Substitutions in an antibody Fv modelled against a nitrite reductase small subunit

The target is the nitrite reductase small subunit from Sphingobacterium, or possibly one domain of it: MLQWYQVDKTSSYQINQIYEVKAGNHRICIVHDDSGWRAFSRKCPHAGASFVTGWCEGEDLVCSYHRHRFNLNTGKGCSVQGNFIKIYPTRVEDSVLFVGIETSRSFFTQLFK

The starting Fv, with heavy (H:) and light (L:) chains each numbered sequentially, is: VH: QVHLQQSGAELMKPGASVKISCKATGYTVILFKMEWVKQRPGHGLEWLGEIFPKAGTIHYNEKFKGKATFTTDTSSNTAYMQLSSLTSEDSAVYYCSRRTFIAPMAYWGQGTSVTVSS VL: DIVMTQATPSIPVTPGESVSISCRSNKSLLNSYGSNKLYWFLQRPGQSPRLLIFRASNRASGVPDRFSGSGSGTAFTLRISRVEAADVGIYFCLQALELPYTFGAGTKLELK

Structure prediction before any mutation:
């Protein structure tokens, strides 16, 4: 079930700068460019470094630690290792950024099982 | 709004050097690649190379290695290209350009004309 | 280096006509994610180049729908329907698959 979490006002974030943020209880990374907002898992799967020290080159997210690349549309790593990162949907309402994160079940659904 | 403002036209003698500036407004220059492009009158476009300060990388087109040198100045939010040992083959319009997420060279400076007299 | 070929250096047109501009590469421009790293630019007289089409077929913001891009791999076409006087200039294709990035030689669109 997709749950939408408020992050912050869009004006809080500089273009093409990666930020580590909270979306509910989830710690994730976000970046904004001319084409929209991207939200993704915080840690590089290779060495566990935070992407907050990384950067974007077009559609590629680059980890600063070993320069591993991940496609921001699909989450696929470009290396032979075949690593992936999670890409989260985003939306903006009234100049506030929201991030959608899949949860296994709502509390209400669990009560009726 | 993204804007790239280049320095004015240059009249140069053979053997001299020239430094072209590209001042960025509307974004922080170190967070994006800056591309440099050469256009001779009536000719096509040639990619000279790129600099990406955040990544610590510079790539030169091998054809122009040693001719062009790229730098940035964070305090003025300005990128520079220096051309050395000028010859008549260096007479051209030179552009700086920045990419977006979807495309290279989405924003262009107005161009800087360099003329090398014989 | 990837060689980009625009075989036609100039196309004379009458306003209202449709025109196609070709661009070929000596290597497939498909990246590992299935995107063609091919871009079209227009340089109007006295102006800097302007992005028209990204990734072979997508119009950039503010580009009229009479411009369309097609093709994949090594062969690409820019189509301009109902050409207007403001469309005159030089059209360049660019590959951005590999460094050095390379442009076609350009195709000049000019009024008859």
């Amino acid at each position: 079930m997709l749950q939408w979490y408020q992050v912050d006002k869009t004006s809080s974030y500089q273009i093409n700068q990666i930020y580590e943020v909270k979306a509910g209880n989830h710690r994730i990374c976000i970046v904004h460019d001319d084409s929209g907002w991207r939200a993704f898992s915080r840690k590089c799967p290779h060495a566990g470094a935070s992407f907050v020290t990384g950067w974007c080159e077009g559609e590629d997210l680059v980890c600063s630690y070993h320069r591993h690349r991940f496609n921001l549309n699909t989450g696929k790593g470009c290396s032979v290792q075949g690593n992936f990162i999670k890409i989260y949907p985003t939306r903006v309402e009234d100049s506030v950024l929201f991030v959608g994160i899949e949860t296994s079940r709502s509390f209400f659904t669990q009560l009726f099982k | 709004q993204v804007h790239l403002q280049q320095s004015g036209a240059e009249l140069m003698k053979p053997g001299a050097s020239v430094k072209i500036s590209c001042k960025a407004t509307g974004y922080t220059v170190i967070l994006f690649k800056m591309e440099w492009v050469k256009q001779r009158p009536g000719h096509g476009l040639e990619w000279l190379g790129e600099i990406f300060p955040k990544a610590g990388t510079i790539h030169y087109n091998e054809k122009f290695k040693g001719k062009a040198t790229f730098t940035t100045d964070t305090s003025s939010n300005t990128a520079y290209m220096q051309l050395s040992s000028l010859t008549s083959e260096d007479s051209a319009v030179y552009y700086c350009s920045r990419r977006t997420f979807i495309a290279p060279m989405a924003y262009w400076g107005q161009g800087t004309s360099v003329t090398v007299s014989s | 280096d990837i060689v980009m070929t625009q075989a036609t250096p100039s196309i004379p047109v009458t306003p209202g006509e449709s025109v196609s501009i070709s661009c070929r590469s000596n290597k497939s421009l498909l990246n590992s994610y299935g995107s063609n790293k091919l871009y079209w630019f227009l340089q109007r007289p006295g102006q800097s180049p302007r992005l028209l089409i990204f990734r072979a077929s997508n119009r950039a913001s503010g580009v009229p729908d009479r411009f369309s891009g097609s093709g994949s791999g090594t062969a690409f076409t820019l189509r301009i329907s109902r050409v207007e006087a403001a469309d005159v200039g030089i059209y360049f294709c660019l590959q951005a698959l590999e460094l050095p990035y390379t442009f076609g030689a350009g195709t000049k669109l000019e009024l008859k």

All structures and binding effects here are computed and would need confirming by experiment.

Round 1 tests H:p.Phe101Trp in CDR-H3, where the phenylalanine rests against target Asp33, Arg38, Gly58 and Glu59. Predicted target engagement improves relative to the starting design. The tryptophan keeps these contacts except Glu59, reaches target Val31, His32, Cys56 and Leu72, and hydrogen bonds to Asn16 and, through the backbone, to Asp33. Its larger ring probably fills this partly nonpolar site more completely. This variant becomes the working design.

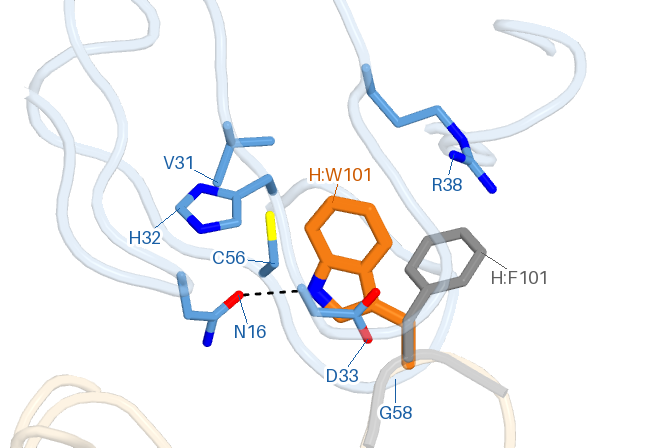
H:p.Phe101Trp near target Asn16, Val31, Asp33 and Arg38, with the old side chain gray, the new one orange and target residues blue. Each close-up shows one of several predicted models, with close polar atoms joined by dashes; only those that persist from model to model count as bonds in the text.

Round 2 tests H:p.Leu31Asn + H:p.Arg98Leu. H:Leu31 in CDR-H1 lies against target Gln14, Asn16 and Gln17, with a backbone hydrogen bond to Asn16, while H:Arg98 in CDR-H3 only grazes target Ile15 and Asp34. As far as predicted binding goes, the pair is highly detrimental and is dropped. No reliable complex emerges. Losing the leucine's packing or a positive charge near an aspartate could be responsible, but the effects cannot be separated.

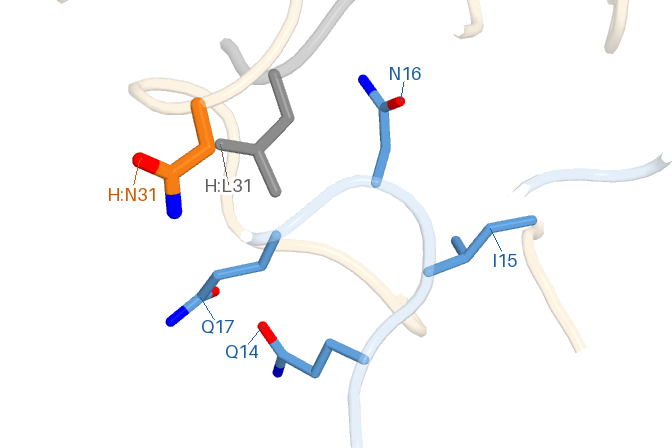
H:p.Leu31Asn with target Gln14, Ile15, Asn16 and Gln17.

Round 3 tests L:p.Tyr33Arg in CDR-L1, where the tyrosine leans on target Asn71. The variant is predicted to bind about as well as the working design, which stays unchanged. The arginine trades that contact for a salt bridge with target Asp60. Charged groups give up favorable interactions with water when they pair, which may explain why the bridge brings no clear gain.

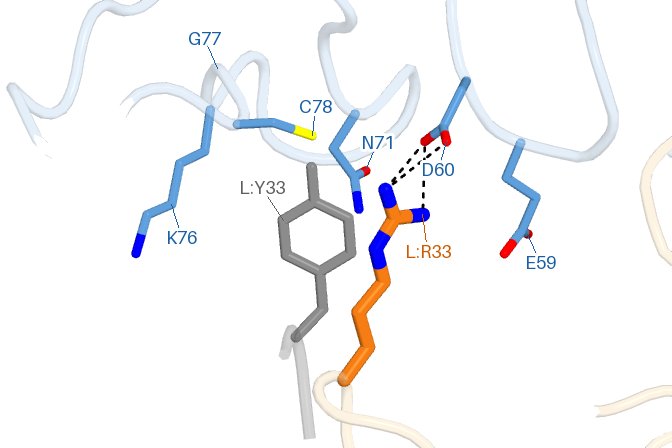
L:p.Tyr33Arg with target Glu59, Asp60 and Asn71.

Round 4 tests H:p.Thr28Asn + H:p.Trp101Met. H:Thr28 in CDR-H1 hydrogen bonds to target Gln14, and H:Trp101 occupies the site lined by target Val31, Arg38, Cys56 and Leu72. Modelled binding falls sharply, and the pair is discarded. The asparagine makes no lasting contact. The methionine retains much of the packing and adds a hydrogen bond between its backbone and that of target Glu59, but loses Asn16, Gly58 and Leu72. Either substitution could contribute to the decline.

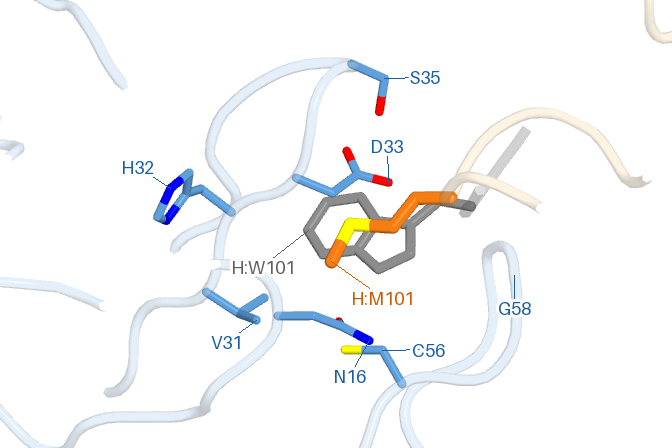
H:p.Trp101Met with target Asn16, Val31, Asp33 and Cys56.

Round 5 tests H:p.Ala55Val + H:p.Trp101Lys. H:Ala55 in CDR-H2 touches target Trp55 and forms a backbone hydrogen bond with target Arg67, while H:Trp101 sits against target Val31, Arg38 and their neighbors. The predicted effect on target engagement is a large reduction, so neither is kept. The Fv has no dependable placement. A lysine may be unwelcome beside Arg38 and nonpolar residues, and a branched valine may crowd target Trp55.

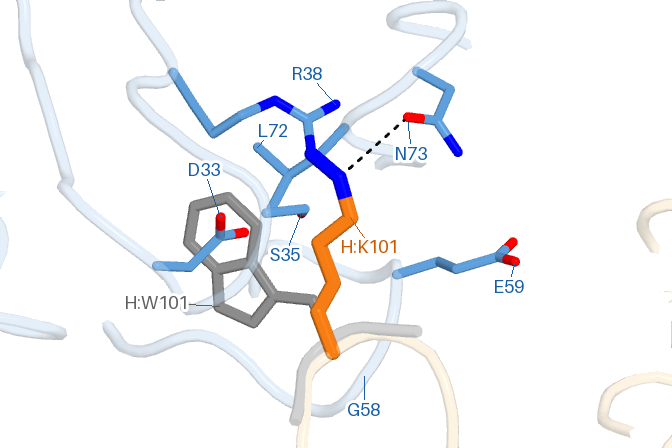
H:p.Trp101Lys with target Asp33, Arg38, Glu59 and Leu72.

Round 6 tests H:p.Phe32Tyr + H:p.Phe52Trp + H:p.Lys54Arg. H:Phe32 in CDR-H1 contacts target Ile15 and Asn16. In CDR-H2, H:Phe52 lies against target Trp55 and Glu57, and H:Lys54 also meets Trp55. For predicted binding, the combination is strongly detrimental and is set aside. The complex is too uncertain to show new contacts. Each substitution is chemically conservative but adds bulk, so crowding somewhere among them is plausible.

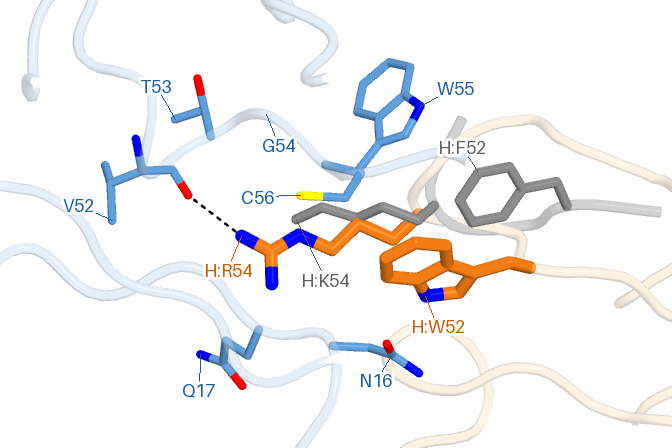
H:p.Phe52Trp + H:p.Lys54Arg with target Gly54, Trp55 and Cys56.

Round 7 tests H:p.Tyr27Phe + H:p.Lys33Tyr, both in CDR-H1. H:Tyr27 brushes target Ile15, and H:Lys33 lies along target Glu57 and forms a salt bridge with it. The variant is expected to bind far worse and is not retained. No trustworthy arrangement is found. Loss of the salt bridge is the likelier cause, since tyrosine offers no positive charge, although removal of the H:Tyr27 hydroxyl may also matter.

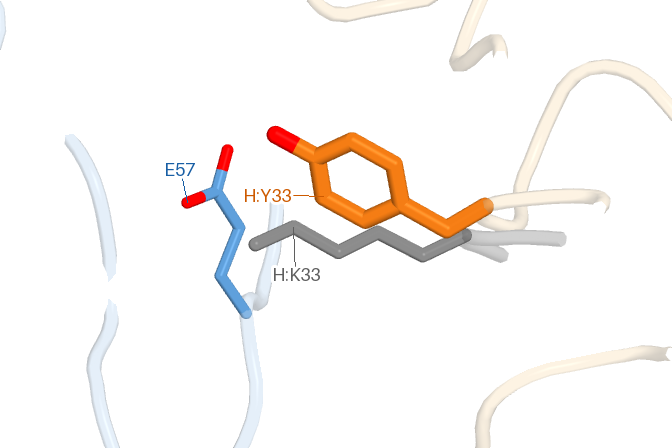
H:p.Lys33Tyr with target Glu57.

Round 8 tests H:p.Trp101Leu + L:p.Arg55Tyr. H:Trp101 spans the target surface from Val31 to Leu72, and L:Arg55 in CDR-L2 forms a salt bridge with target Glu59. Computed binding is down steeply against the working design, which stands. The chains settle into no convincing complex. The pair removes both a broad aromatic surface and a charge partner, and either loss might suffice.

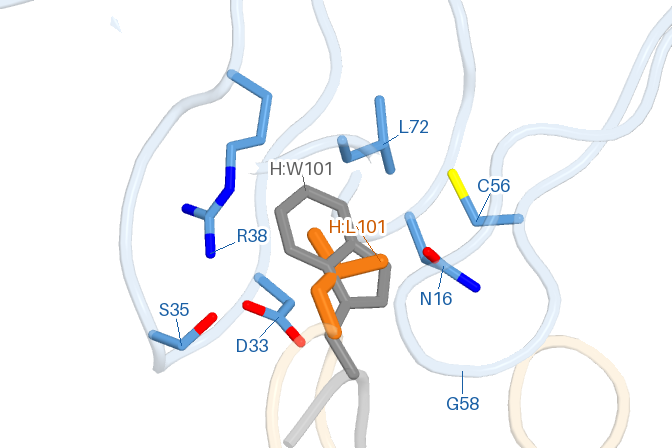
H:p.Trp101Leu with target Asp33, Arg38, Cys56 and Leu72.

Round 9 tests H:p.Trp101Met alone, replacing the ring that contacts target Asn16, Val31, Arg38 and Leu72, among others. Predicted target engagement is greatly reduced, and the tryptophan stays. This time the methionine yields no reliable complex, so its contacts in round 4 deserve caution. It could account for that earlier decline by itself. A flexible, nonpolar chain apparently cannot stand in for a rigid, flat ring here.

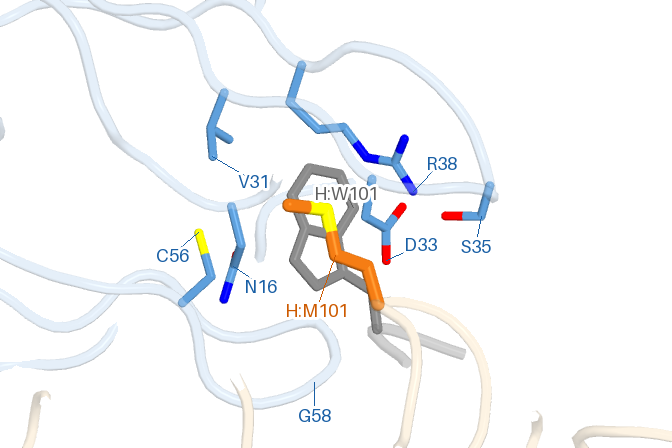
H:p.Trp101Met with target Val31, Asp33, Arg38 and Gly58.

Round 10 tests H:p.Trp101Tyr at the same site, where the tryptophan's partners include target Val31, His32 and Cys56. In terms of predicted binding, the substitution is detrimental, though less so than methionine, and it is not adopted. The tyrosine hydrogen bonds to target Arg38 and Asn73 and touches Asp33, Ser35, Gly58, Glu59 and Leu72, but no longer reaches Val31, His32 or Cys56. Elsewhere, H:Thr100 gains contact with target Asp34 and L:Tyr33 with Asp60, while H:Tyr107 loses its hydrogen bond to Asp34. Phenylalanine misses the same part of the site, suggesting that the tryptophan's reach matters more than added polar bonds.

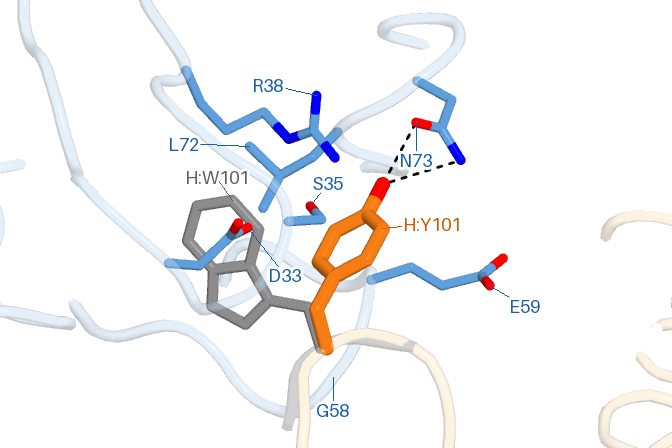
H:p.Trp101Tyr with target Asp33, Arg38, Leu72 and Asn73.

Round 11 tests H:p.Trp101Leu + H:p.Ile102Gln. H:Trp101 makes its broad contact around target Asp33 and Cys56, while its CDR-H3 neighbor H:Ile102 just reaches target Ser35. The variant is predicted to bind much worse and is dropped. Its position on the target is unresolved. Loss of the large ring is the probable cause, in line with the other replacements of H:Trp101, but the glutamine's share is unknown.

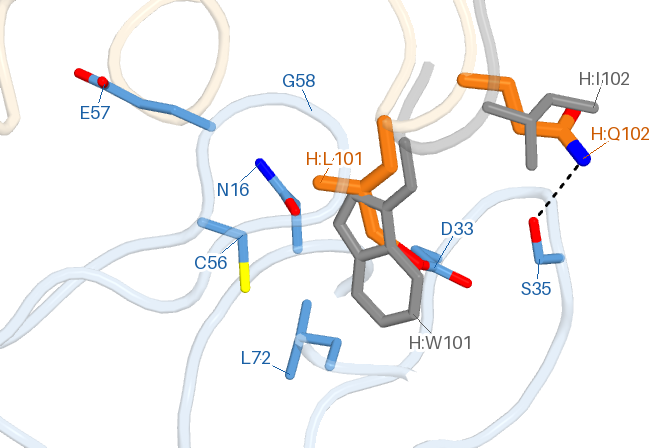
H:p.Trp101Leu + H:p.Ile102Gln with target Asp33, Ser35, Cys56 and Leu72.

Round 12 tests L:p.Tyr33Pro, replacing the tyrosine that touches target Asn71. Modelled binding is essentially flat, and the working design is unchanged. The proline has no persistent contact with the target. Since tyrosine, arginine and proline perform alike, this position seems to contribute little by itself.

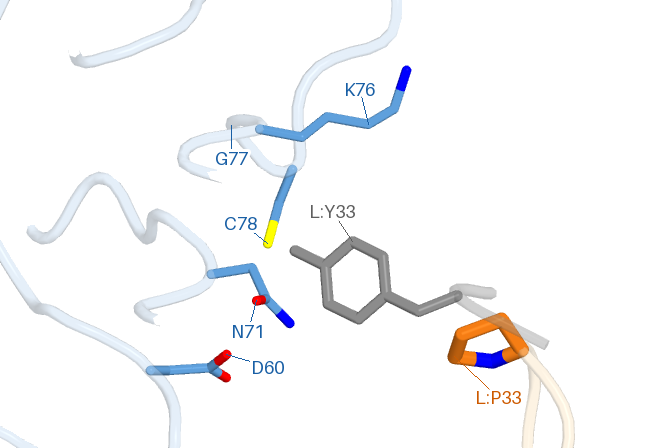
L:p.Tyr33Pro with target Asp60 and Asn71.

Round 13 tests L:p.Tyr33Arg + L:p.Arg55Lys. L:Tyr33 contacts target Asn71, and L:Arg55 pairs with target Glu59. Predicted target engagement improves, and both substitutions enter the working design. L:Arg33 forms a salt bridge with Asp60 while touching Asn71, L:Lys55 preserves the bridge to Glu59, and H:Ile102 now packs against target Ser35 and Glu59. Because L:p.Tyr33Arg alone is neutral, the gain seems to need the lysine, alone or in partnership. Its slimmer side chain may let CDR-H3 sit closer.

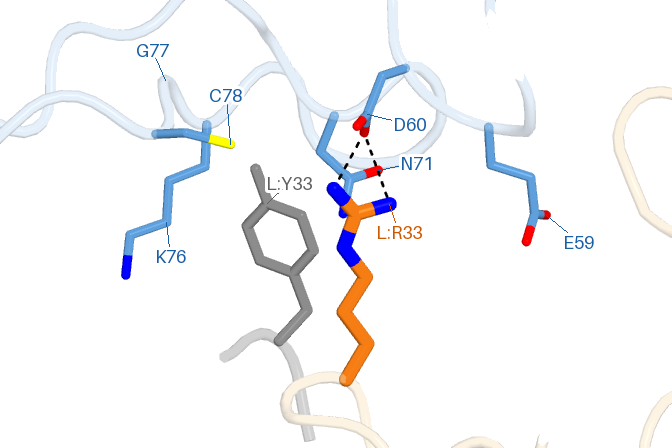
L:p.Tyr33Arg with target Glu59, Asp60 and Asn71.

Round 14 tests L:p.Ser35Asn in CDR-L1, where the serine has no regular target partner. As far as computed binding goes, the substitution is detrimental, and the serine is kept. The asparagine makes only a glancing contact with target Glu59. This does not explain the loss, although the larger side chain might disturb the nearby salt bridges.

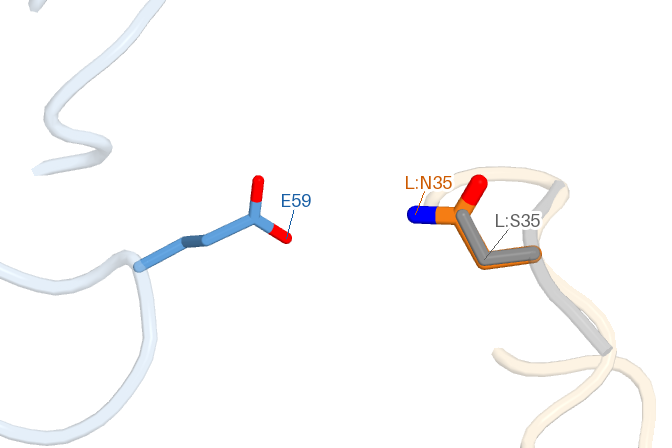
L:p.Ser35Asn with target Glu59.

Round 15 tests H:p.Phe32Gln + H:p.Pro53Ala + L:p.Asn31Asp. H:Phe32 rests on target Ile15 and Asn16, whereas H:Pro53 in CDR-H2 and L:Asn31 in CDR-L1 make no sustained target contact. The variant is predicted to bind better and becomes the working design. The glutamine only skims Asn16, and the other new residues stay clear of the target. H:Tyr27 now packs against Ile15, and H:Arg98 gains a hydrogen bond to Asn16. H:Leu31 and H:Trp101 lose their hydrogen bonds to Asn16, and H:Leu31 also leaves target Gln14. The benefit may come from the loops resettling around Asn16, but it cannot be assigned to any one substitution.

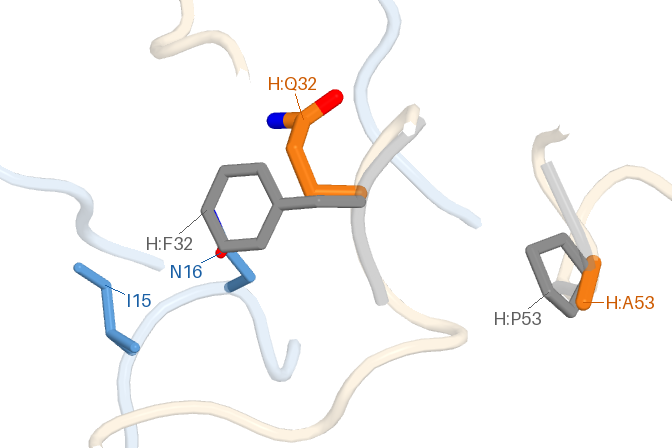
H:p.Phe32Gln + H:p.Pro53Ala with target Ile15 and Asn16.

Round 16 tests H:p.Arg99Asp + H:p.Ile102Val, both in CDR-H3. H:Arg99 lightly touches target Gly58, and H:Ile102 at this stage packs against target Ser35. Modelled binding is up, and both are carried forward. The aspartate makes no steady contact, and the valine rests against target Glu59. These contacts do not account for the gain, particularly with a negative charge added near an acidic surface. An indirect effect on loop shape is possible.

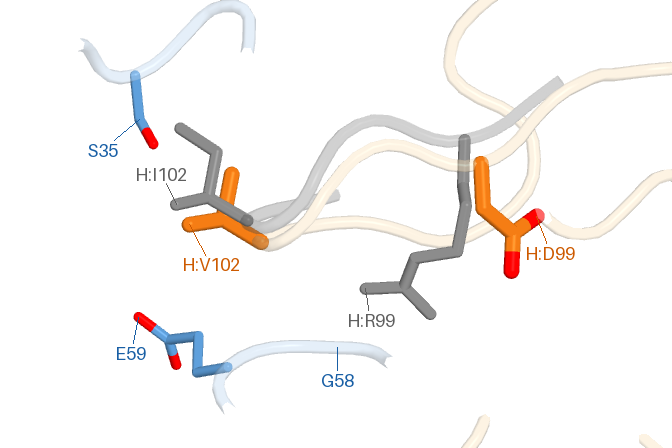
H:p.Ile102Val + H:p.Arg99Asp with target Ser35, Gly58 and Glu59.

The best design overall combines rounds 1, 13, 15 and 16. It has a confidently modelled interface and is predicted to bind far better than the starting Fv. Its sequence is: VH: QVHLQQSGAELMKPGASVKISCKATGYTVILQKMEWVKQRPGHGLEWLGEIFAKAGTIHYNEKFKGKATFTTDTSSNTAYMQLSSLTSEDSAVYYCSRDTWVAPMAYWGQGTSVTVSS VL: DIVMTQATPSIPVTPGESVSISCRSNKSLLDSRGSNKLYWFLQRPGQSPRLLIFKASNRASGVPDRFSGSGSGTAFTLRISRVEAADVGIYFCLQALELPYTFGAGTKLELK

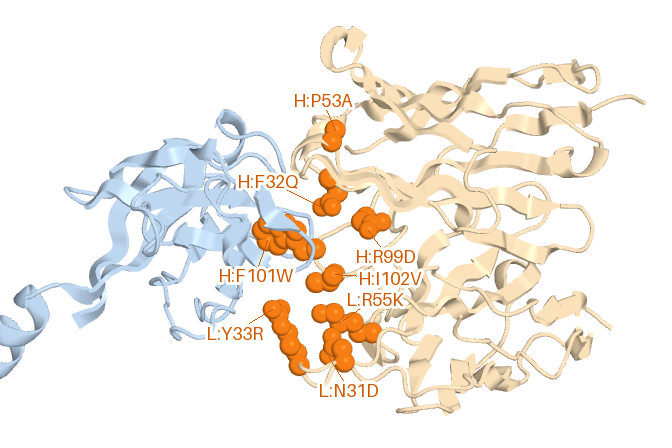
The whole final complex, with the target pale blue, the binder pale orange and side chains that differ from the start as orange spheres.

Against this target, the predictions most clearly favor tryptophan at H:101, covering target Val31, His32, Asp33, Arg38, Cys56, Gly58 and Leu72. Smaller aromatic rings fare worse, and every variant with a nonaromatic residue there fares far worse. The favored design also meets the target's acidic residues with positive side chains: H:Lys33 at Glu57, L:Lys55 at Glu59, H:Arg98 at Asp33 and, less critically, L:Arg33 at Asp60. H:Phe52, H:Lys54 and H:Ala55 pack around target Trp55, while H:Thr100 and H:Tyr107 meet Asp34. H:Thr28 hydrogen bonds to target Gln14, and H:Leu31 lies against Asn16 and Gln17.

The predictions argue against replacing H:Trp101 or putting asparagine at L:35. More tentatively, because the evidence comes from combined substitutions, they disfavor adding bulk around target Trp55 and removing the positive charge at H:33, H:98 or L:55. They leave room for variation at L:33, and they favor exploring residues with little direct target contact while the tryptophan and the main salt bridges stay in place.